# Side-chain swaps in a nanobody against the PchF carrier domain

The target is the carrier domain of pyochelin synthetase PchF from Pseudomonas aeruginosa.

Target sequence: APADELENALLALWREVLDNPSLGVEQDFFGAGGDSLLIAQLIARLRERLESARRHPFDRLLRWALSQPTPRGLAERLRSAP

Starting nanobody, numbered sequentially along the chain: QVQLVESGGGLVQAGGSLRLSCAASGRNLSIIPAGWFRQAPGKEREFVAVVKWSDGSTDYAHSVKGRFTISRDNAKNTVYLQMNSLKPEDTAVYYCAVAVRITEDTYELYWGQGTQVTVSS

Predicted complex (target, then binder):
């Protein structure tokens, strides 16, 4: 279960982009059939939806997501960034 | 290695249409995901449209849905973006992108150089 609004928003995006409503907060994006183009789509949508994500450049968010490709992992990275 | 070349941009009046092309070399676009993003001056890159590898389905940004259509021509190894009912807010550099699997666990994202679209009121 998502721990906060940020994890919940990321989980919703995982489920939308991968078209799979059963995915959890620990689900690896690539393990669920994703690819780097779909992560780029996800990051663009995240920036549209969350002010806290808009604080970071698109390329930075993309690199973070590629290195920690789970809803919880990316959320942790976003929480720890200024 | 993938090289992507966008073309078809230009200046058009509001309400008009343009068709963008993205020609690939080095990889067959019919078997890899392809999409379009755009970046307006002073803004970050945003998603426009994608054709997915898994089933060939398409998805669009809300702001362009119903006006833009992504498609592929496998014989020409080219992906297209048909843009109808253009608005000044569609003004941007449009980028083609593809995802390429490098290893079983690693993907790369390749971008074209971009093509300018300018919509005047």

All structures and binding effects described here come from prediction, not from laboratory measurement.

## CDR2, CDR3 and the target's helices

The first design combines D59F, A97G and Y107F. In the binder's CDR2, Asp59 hydrogen-bonds to target Gln41 and forms a salt bridge with target Arg45. In CDR3, Ala97 grazes target Leu37, and Tyr107 rests on target Phe30 and Asp35. The combination is predicted to impair binding, and it yields no reliable pose. Phenylalanine cannot replace the charge of Asp59, a plausible but unisolated cause.

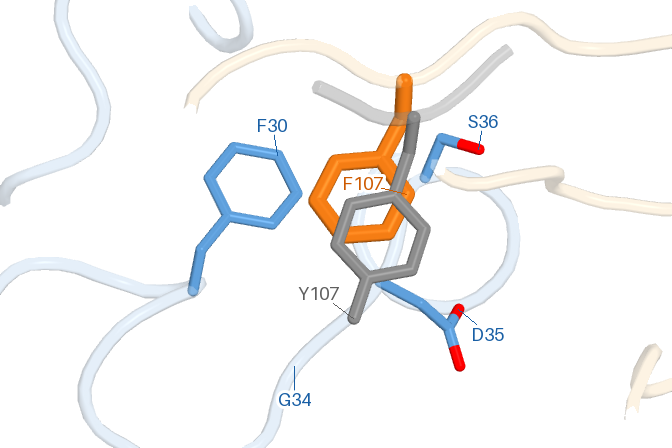
Y107F overlaid on the earlier pose near target Phe30, Asp35 and Ser36, with the old side chain gray, the new one orange and target residues blue. Dashes in these pictures mark polar contacts in a single prediction; some don't hold up in repeat predictions, and the text doesn't count them.

Next come A97E, at the light contact with target Leu37, and E108P, where the binder's backbone hydrogen-bonds to target Ser36. Set against the starting design, this variant is a far weaker predicted binder, with no dependable placement. Glutamate brings charge beside a leucine, while proline restricts the backbone and lacks an amide hydrogen. Either could be responsible.

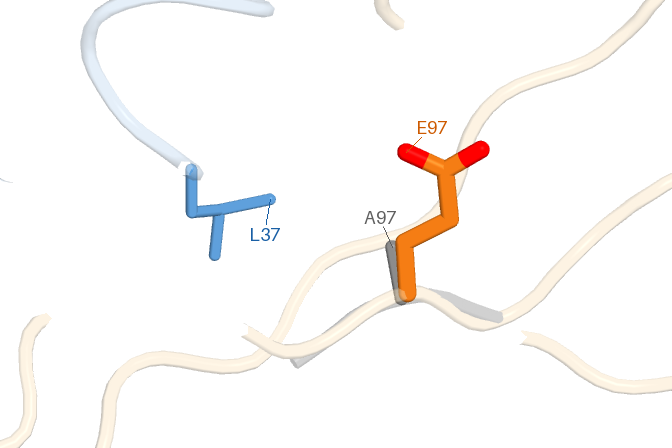
A97E overlaid on the earlier pose beside target Leu37.

V50Y enlarges a CDR2 valine lying against target Leu37. With it come D59Y, at the salt bridge, and Y107F, beside target Phe30. When these enter the starting design, predicted binding declines and the pose becomes uncertain. Crowding at position 50 or the missing charge at 59 may explain it.

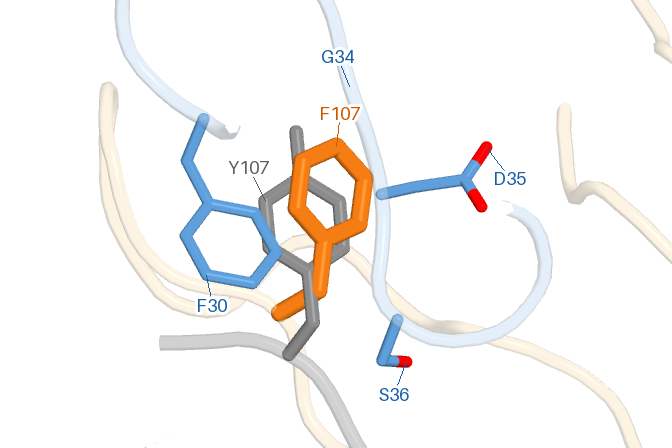
Y107F with target Phe30, Gly34, Asp35 and Ser36.

G35L adds bulk to a CDR1 glycine that brushes target Leu37, D59S removes the salt bridge, and L109A trims a CDR3 leucine packed against target Ser36 and Leu37. The trio sharply impairs predicted binding, leaving no trustworthy pose. Lost hydrophobic contact, lost charge and crowding could all contribute.

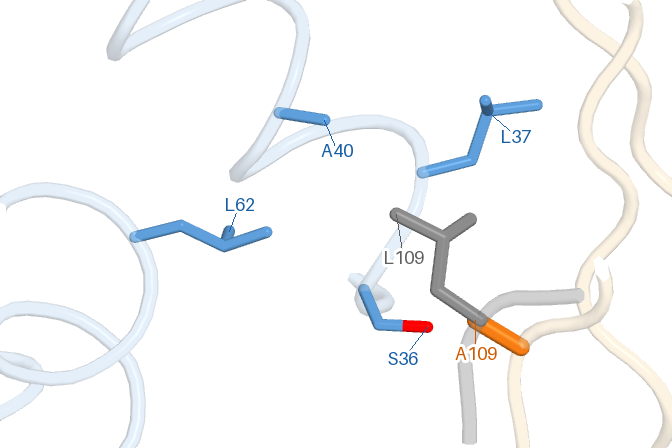
L109A overlaid on the earlier pose near target Ser36, Leu37, Ala40 and Leu62.

## The loops around target Asp35, Ser36 and Leu37

I32S changes a CDR1 residue with no consistent target contact, and A99S adds a hydroxyl to a CDR3 alanine resting on target Asp35 and Leu37. This variant is a stronger predicted binder than the start and becomes the best design so far.

Ser99 keeps the packing and hydrogen-bonds to both the backbone and side chain of target Ser36, while Ser32 still makes no lasting contact. Elsewhere, binder Trp111 gains contact with target Phe58, and binder Lys52 loses its hydrogen bond to the backbone of target Val17. The likeliest benefit is a small hydroxyl finding polar partners, although neither swap is tested alone.

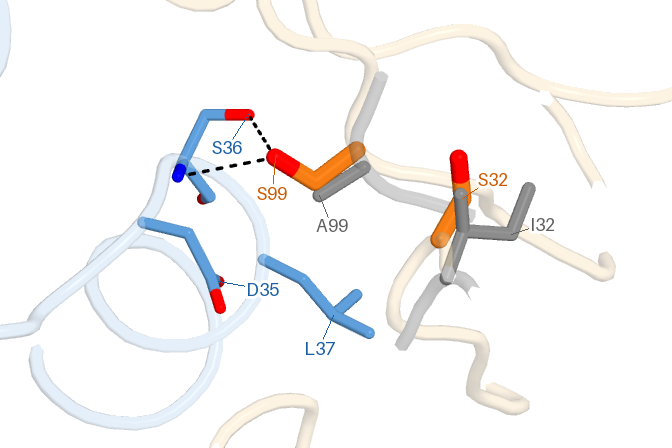
A99S and I32S with target Asp35, Ser36 and Leu37.

G35S puts a small side chain near target Leu37, and D59Q replaces the acid facing target Gln41 and Arg45 with an amide. When both enter the best design so far, predicted binding falls steeply, with no clear pose. Glutamine can hydrogen-bond but cannot form a salt bridge, and position 35 may lack room even for serine.

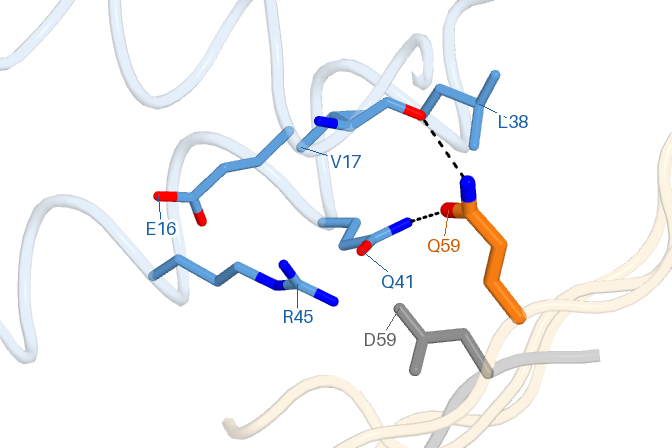
D59Q with target Val17, Leu38, Gln41 and Arg45.

Y107E exchanges the ring on target Phe30 and Asp35 for an acid, while L109F enlarges the leucine on target Ser36 and Leu37. The pair greatly impairs predicted binding, and the placement is unreliable. Glutamate may be repelled by target Asp35, and a rigid ring may fit poorly in the leucine's place.

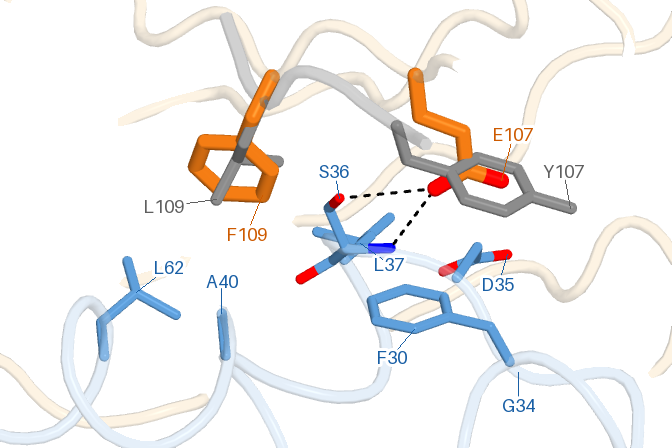
Y107E and L109F with target Phe30, Asp35, Ser36 and Leu37.

K52R alters a CDR2 lysine that now only skims target Val17 and Leu38, and L109Y puts a ring against target Ser36 and Leu37. Beside the best design so far, this variant is a much weaker predicted binder with no settled pose. Arginine preserves the charge, so suspicion leans toward the shape of Tyr109.

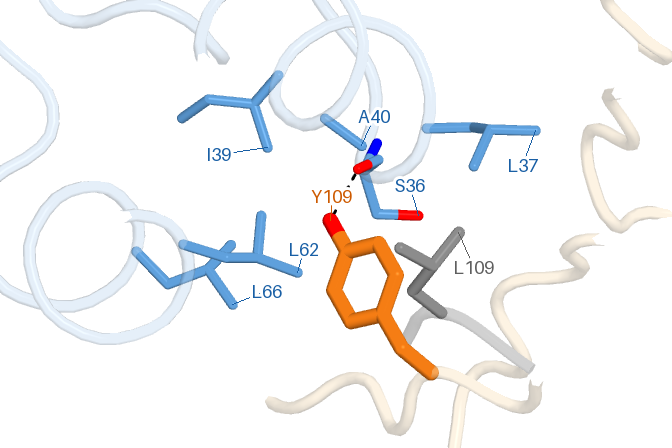
L109Y with target Ser36, Leu37, Ala40, Leu62 and Leu66.

Two CDR1 swaps follow: P33L, at a proline touching target Asp35 and Leu37, and G35V, at the glycine close to that same leucine. With both introduced, predicted binding drops sharply and no convincing pose emerges. Although the target's leucine offers a hydrophobic partner, there may be too little space for larger side chains.

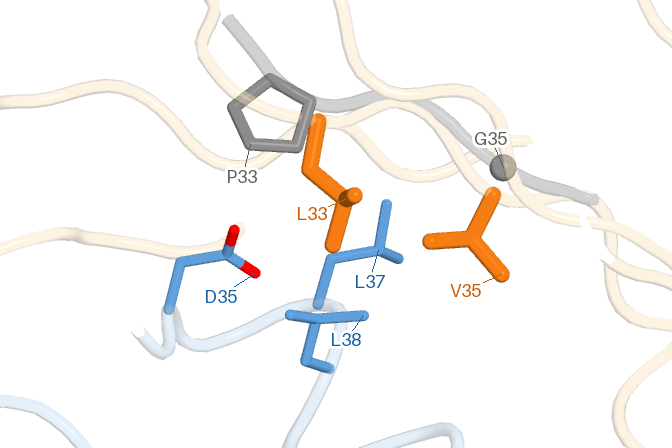
P33L and G35V overlaid on the earlier pose near target Asp35, Leu37 and Leu38.

N28D changes a CDR1 asparagine with no regular target contact. S99L replaces the serine that packs on target Asp35 and Leu37 and bonds to target Ser36. Together they severely impair predicted binding, and the pose is indeterminate. Leucine is probably the problem, since it adds bulk and removes the hydroxyl.

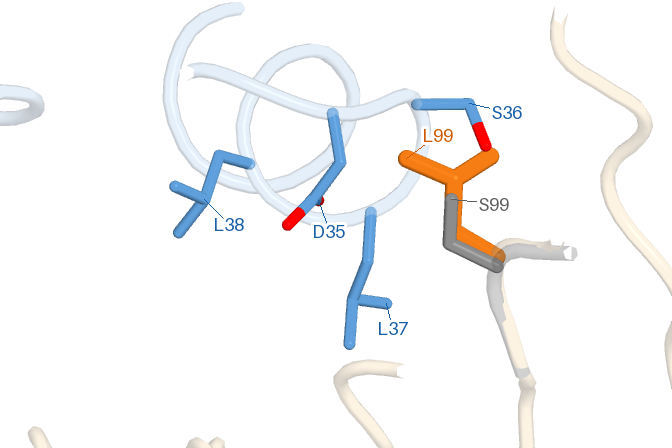
S99L overlaid on the earlier pose near target Asp35, Ser36, Leu37 and Leu38.

G35V appears again at the glancing contact with target Leu37, now with Y107N at the ring on target Phe30 and Asp35. The variant is predicted to bind far more weakly than the best design so far and cannot be placed reliably. Asparagine offers little surface to an aromatic partner, and valine may crowd position 35.

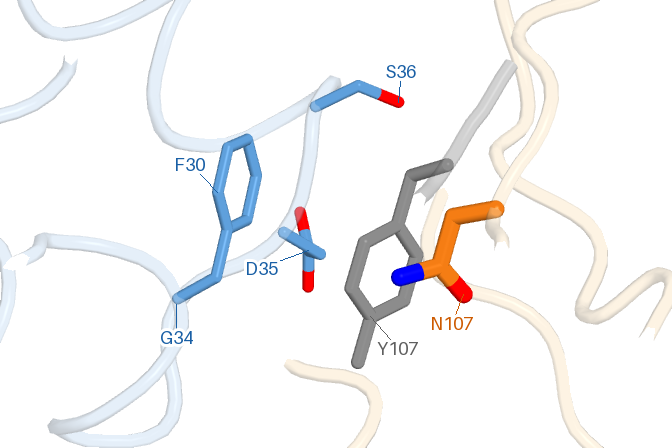
Y107N overlaid on the earlier pose near target Phe30, Asp35 and Ser36.

## CDR3 from target Phe30 to Leu37

A34M lengthens a CDR1 alanine that grazes target Leu37. D105N neutralizes a CDR3 aspartate with no stable target contact, and Y107F removes the hydroxyl from the ring on target Phe30 and Asp35. When all three are introduced, predicted binding improves, making this the best design so far.

Met34 still only grazes target Leu37. Asn105 lightly touches target Phe30, and Phe107 keeps the ring's contacts while also reaching target Ser36. Less negative charge near target Asp35 or a snugger ring may help, but the credit cannot be divided. Y107F also appeared in two weaker designs, so its companions may have been the trouble there.

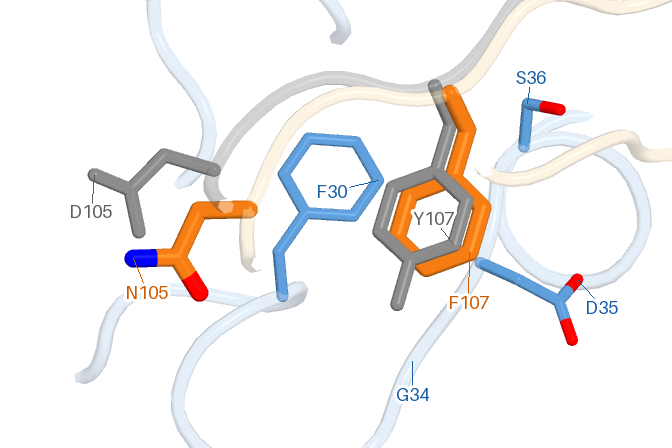
Y107F and D105N with target Phe30, Gly34, Asp35 and Ser36.

M34A restores the alanine near target Leu37, and S99L again replaces the serine bonded to target Ser36. The pair strongly impairs predicted binding and gives no credible pose. Ala34 was tolerated earlier, whereas both Leu99 designs fare badly, which suggests that position 99 needs to stay small.

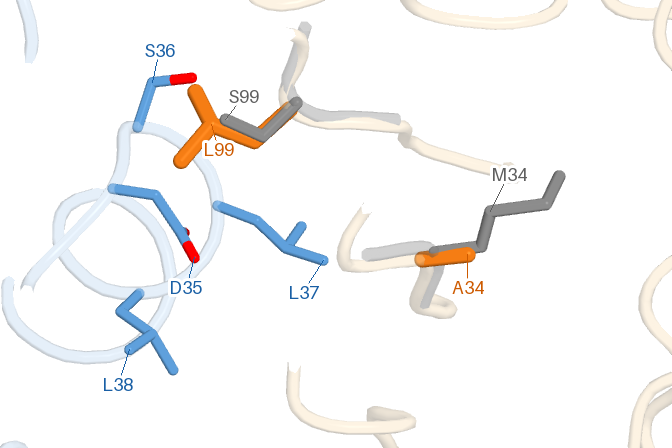
S99L and M34A overlaid on the earlier pose near target Asp35, Ser36 and Leu37.

A97F enlarges the alanine that brushes target Leu37, N105M changes the light contact with target Phe30, and L109I reshapes the leucine on target Ser36 and Leu37. Against the best design so far, this is a far weaker predicted binder with an uncertain pose. The ring may not fit, or isoleucine's branch near the backbone may disturb packing.

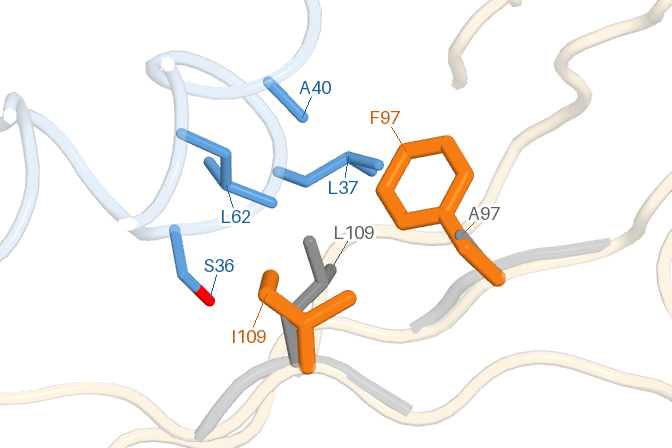
L109I and A97F overlaid on the earlier pose near target Ser36, Leu37, Ala40 and Leu62.

G35T adds a branched side chain near target Leu37, N105S shortens the residue skimming target Phe30, and F107Y restores the hydroxyl on the ring over target Phe30, Asp35 and Ser36. With these in place, predicted binding declines steeply and no firm pose remains. Tyrosine was compatible with the earlier pose, so Thr35 is a likelier suspect.

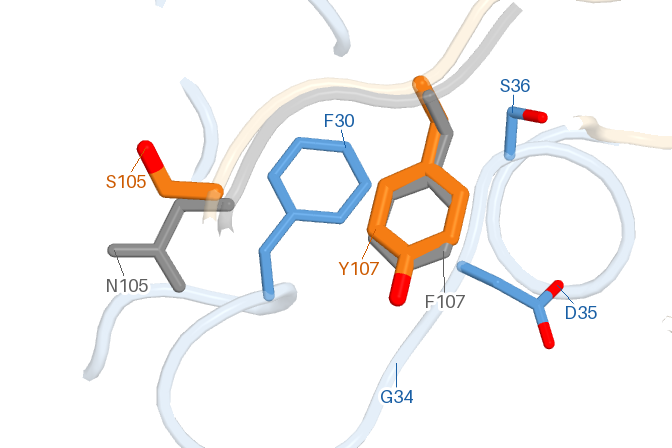
F107Y and N105S overlaid on the earlier pose near target Phe30, Asp35 and Ser36.

## CDR1, CDR2 and the surroundings of target Leu37

D59Y replaces the acid bonded to target Gln41 and Arg45, while A97L enlarges the alanine at the edge of target Leu37. The combination greatly impairs predicted binding, though the complex can still be modelled.

Tyr59 lies against target Gln41 and Arg45 and hydrogen-bonds to the arginine, but the salt bridge is gone. Leu97 still only grazes target Leu37. Binder Phe47 and Val50 gain contact with target Ala44 and Gln41, respectively, while binder Phe37, Glu44 and Trp111 lose contact with target Leu37, Arg47 and Phe58. The nanobody seems to shift, and the new packing apparently fails to repay the losses.

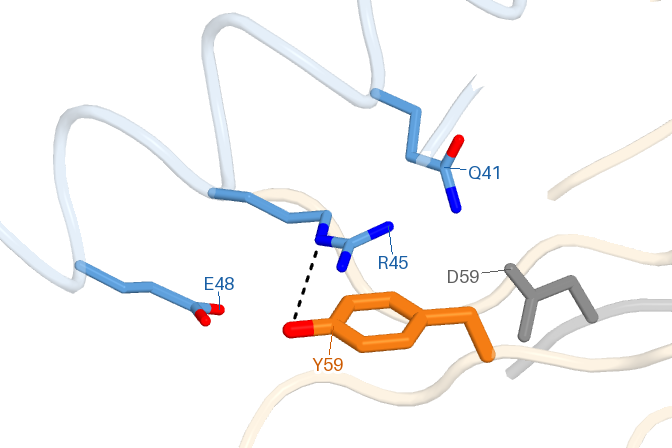
D59Y with target Gln41, Arg45 and Glu48.

G35E and V50I both enlarge residues beside target Leu37, which the glycine brushes and the valine packs against. This variant is a much weaker predicted binder than the best design so far, with no dependable pose. Isoleucine is a modest change, so glutamate's bulk and charge next to a leucine are the more probable cause.

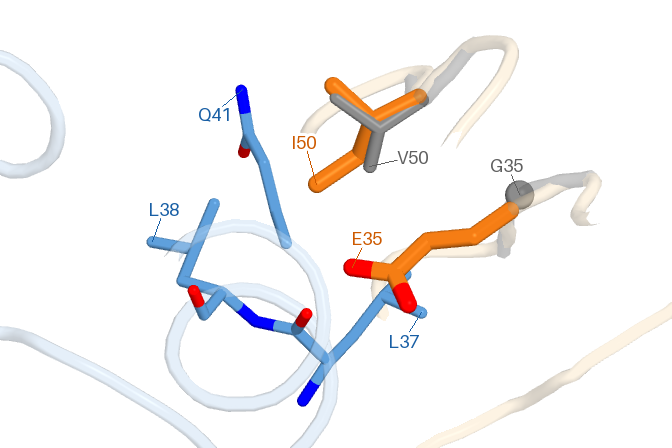
G35E and V50I overlaid on the earlier pose near target Leu37, Leu38 and Gln41.

In CDR1, N28G removes a side chain with no persistent target contact, and P33S replaces a proline that now rests on target Leu37. When the two are introduced, predicted binding improves greatly, and this becomes the best design so far.

Ser33 trades that packing for a hydrogen bond to target Asp35, while Gly28 makes no regular contact. Binder Val50 now reaches target Leu38, Asn105 settles onto target Phe30, and the backbone of binder Tyr60 hydrogen-bonds to target Arg45. A small hydrogen-bond donor suits the target's aspartate, but either swap may also let the loop seat better.

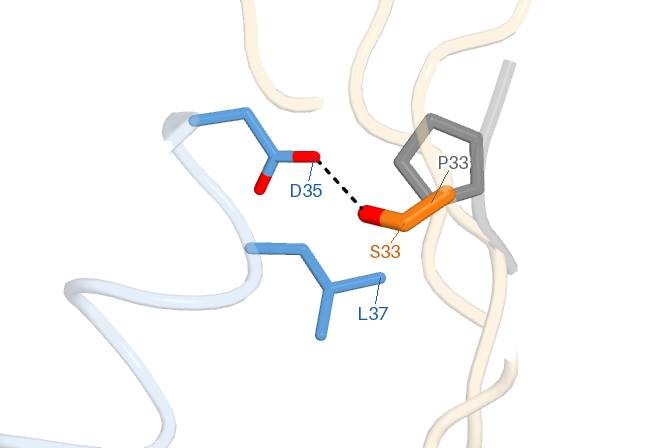
P33S with target Asp35 and Leu37.

S33T adds a methyl group to the serine bonded to target Asp35. A97F enlarges an alanine now packed on target Leu37, and L109F replaces the leucine on target Ser36 and Leu37. The set sharply impairs predicted binding and leaves the pose unresolved. Threonine keeps a hydroxyl, so two added rings crowding the same target leucine offer the simpler explanation.

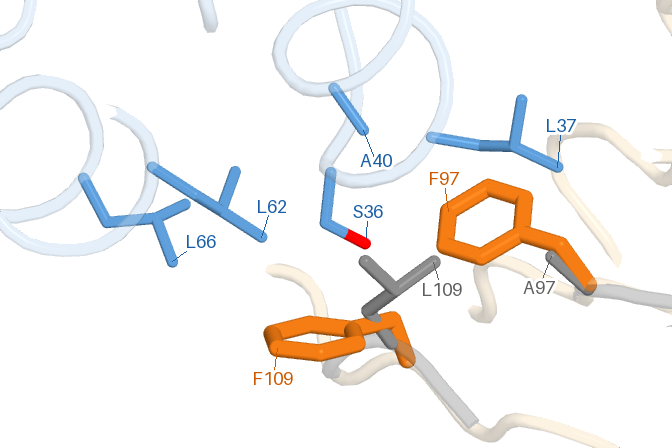
L109F and A97F overlaid on the earlier pose near target Ser36, Leu37, Ala40 and Leu62.

## The whole interface

The best design overall carries N28G, I32S, P33S, A34M, A99S, D105N and Y107F. It is predicted to bind far better than the start, with a confidently modelled interface.

Final sequence: QVQLVESGGGLVQAGGSLRLSCAASGRGLSISSMGWFRQAPGKEREFVAVVKWSDGSTDYAHSVKGRFTISRDNAKNTVYLQMNSLKPEDTAVYYCAVSVRITENTFELYWGQGTQVTVSS

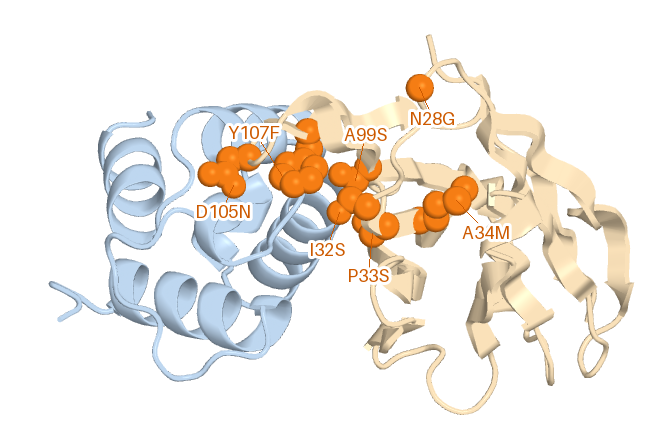
The final complex, with the target pale blue, the binder pale orange and the side chains that differ from the start as orange spheres.

The predictions favor small hydroxyl side chains around target Asp35 and Ser36. In the final model, binder Ser32 and Ser33 hydrogen-bond to the aspartate, and Ser99 to the serine, which also bonds to the backbone of binder Glu108. Target Phe30 is best served by an aromatic ring at binder position 107, with a neutral Asn105 alongside.

Target Leu37 appears to want close hydrophobic packing without added bulk, supplied by binder Phe37, Val50, Ala97 and Leu109. Target Gln41 and Arg45 favor the acid of binder Asp59. The unchanged framework completes the surface: binder Phe47 lies on target Gln41, Glu44 on target Arg47, and Phe37 and Trp111 on target Phe58.

Every design that alters binder Gly35, Val50, Asp59, Ala97 or Leu109 has weaker predicted binding, as do those with leucine at 33 or 99, a nonaromatic residue at 107 or proline at 108. These swaps always come with others, so each warning is an inference. Taken together, the predictions favor leaving the packing around target Leu37 and the salt bridge intact while adding small hydrogen-bonding groups near target Asp35 and Ser36.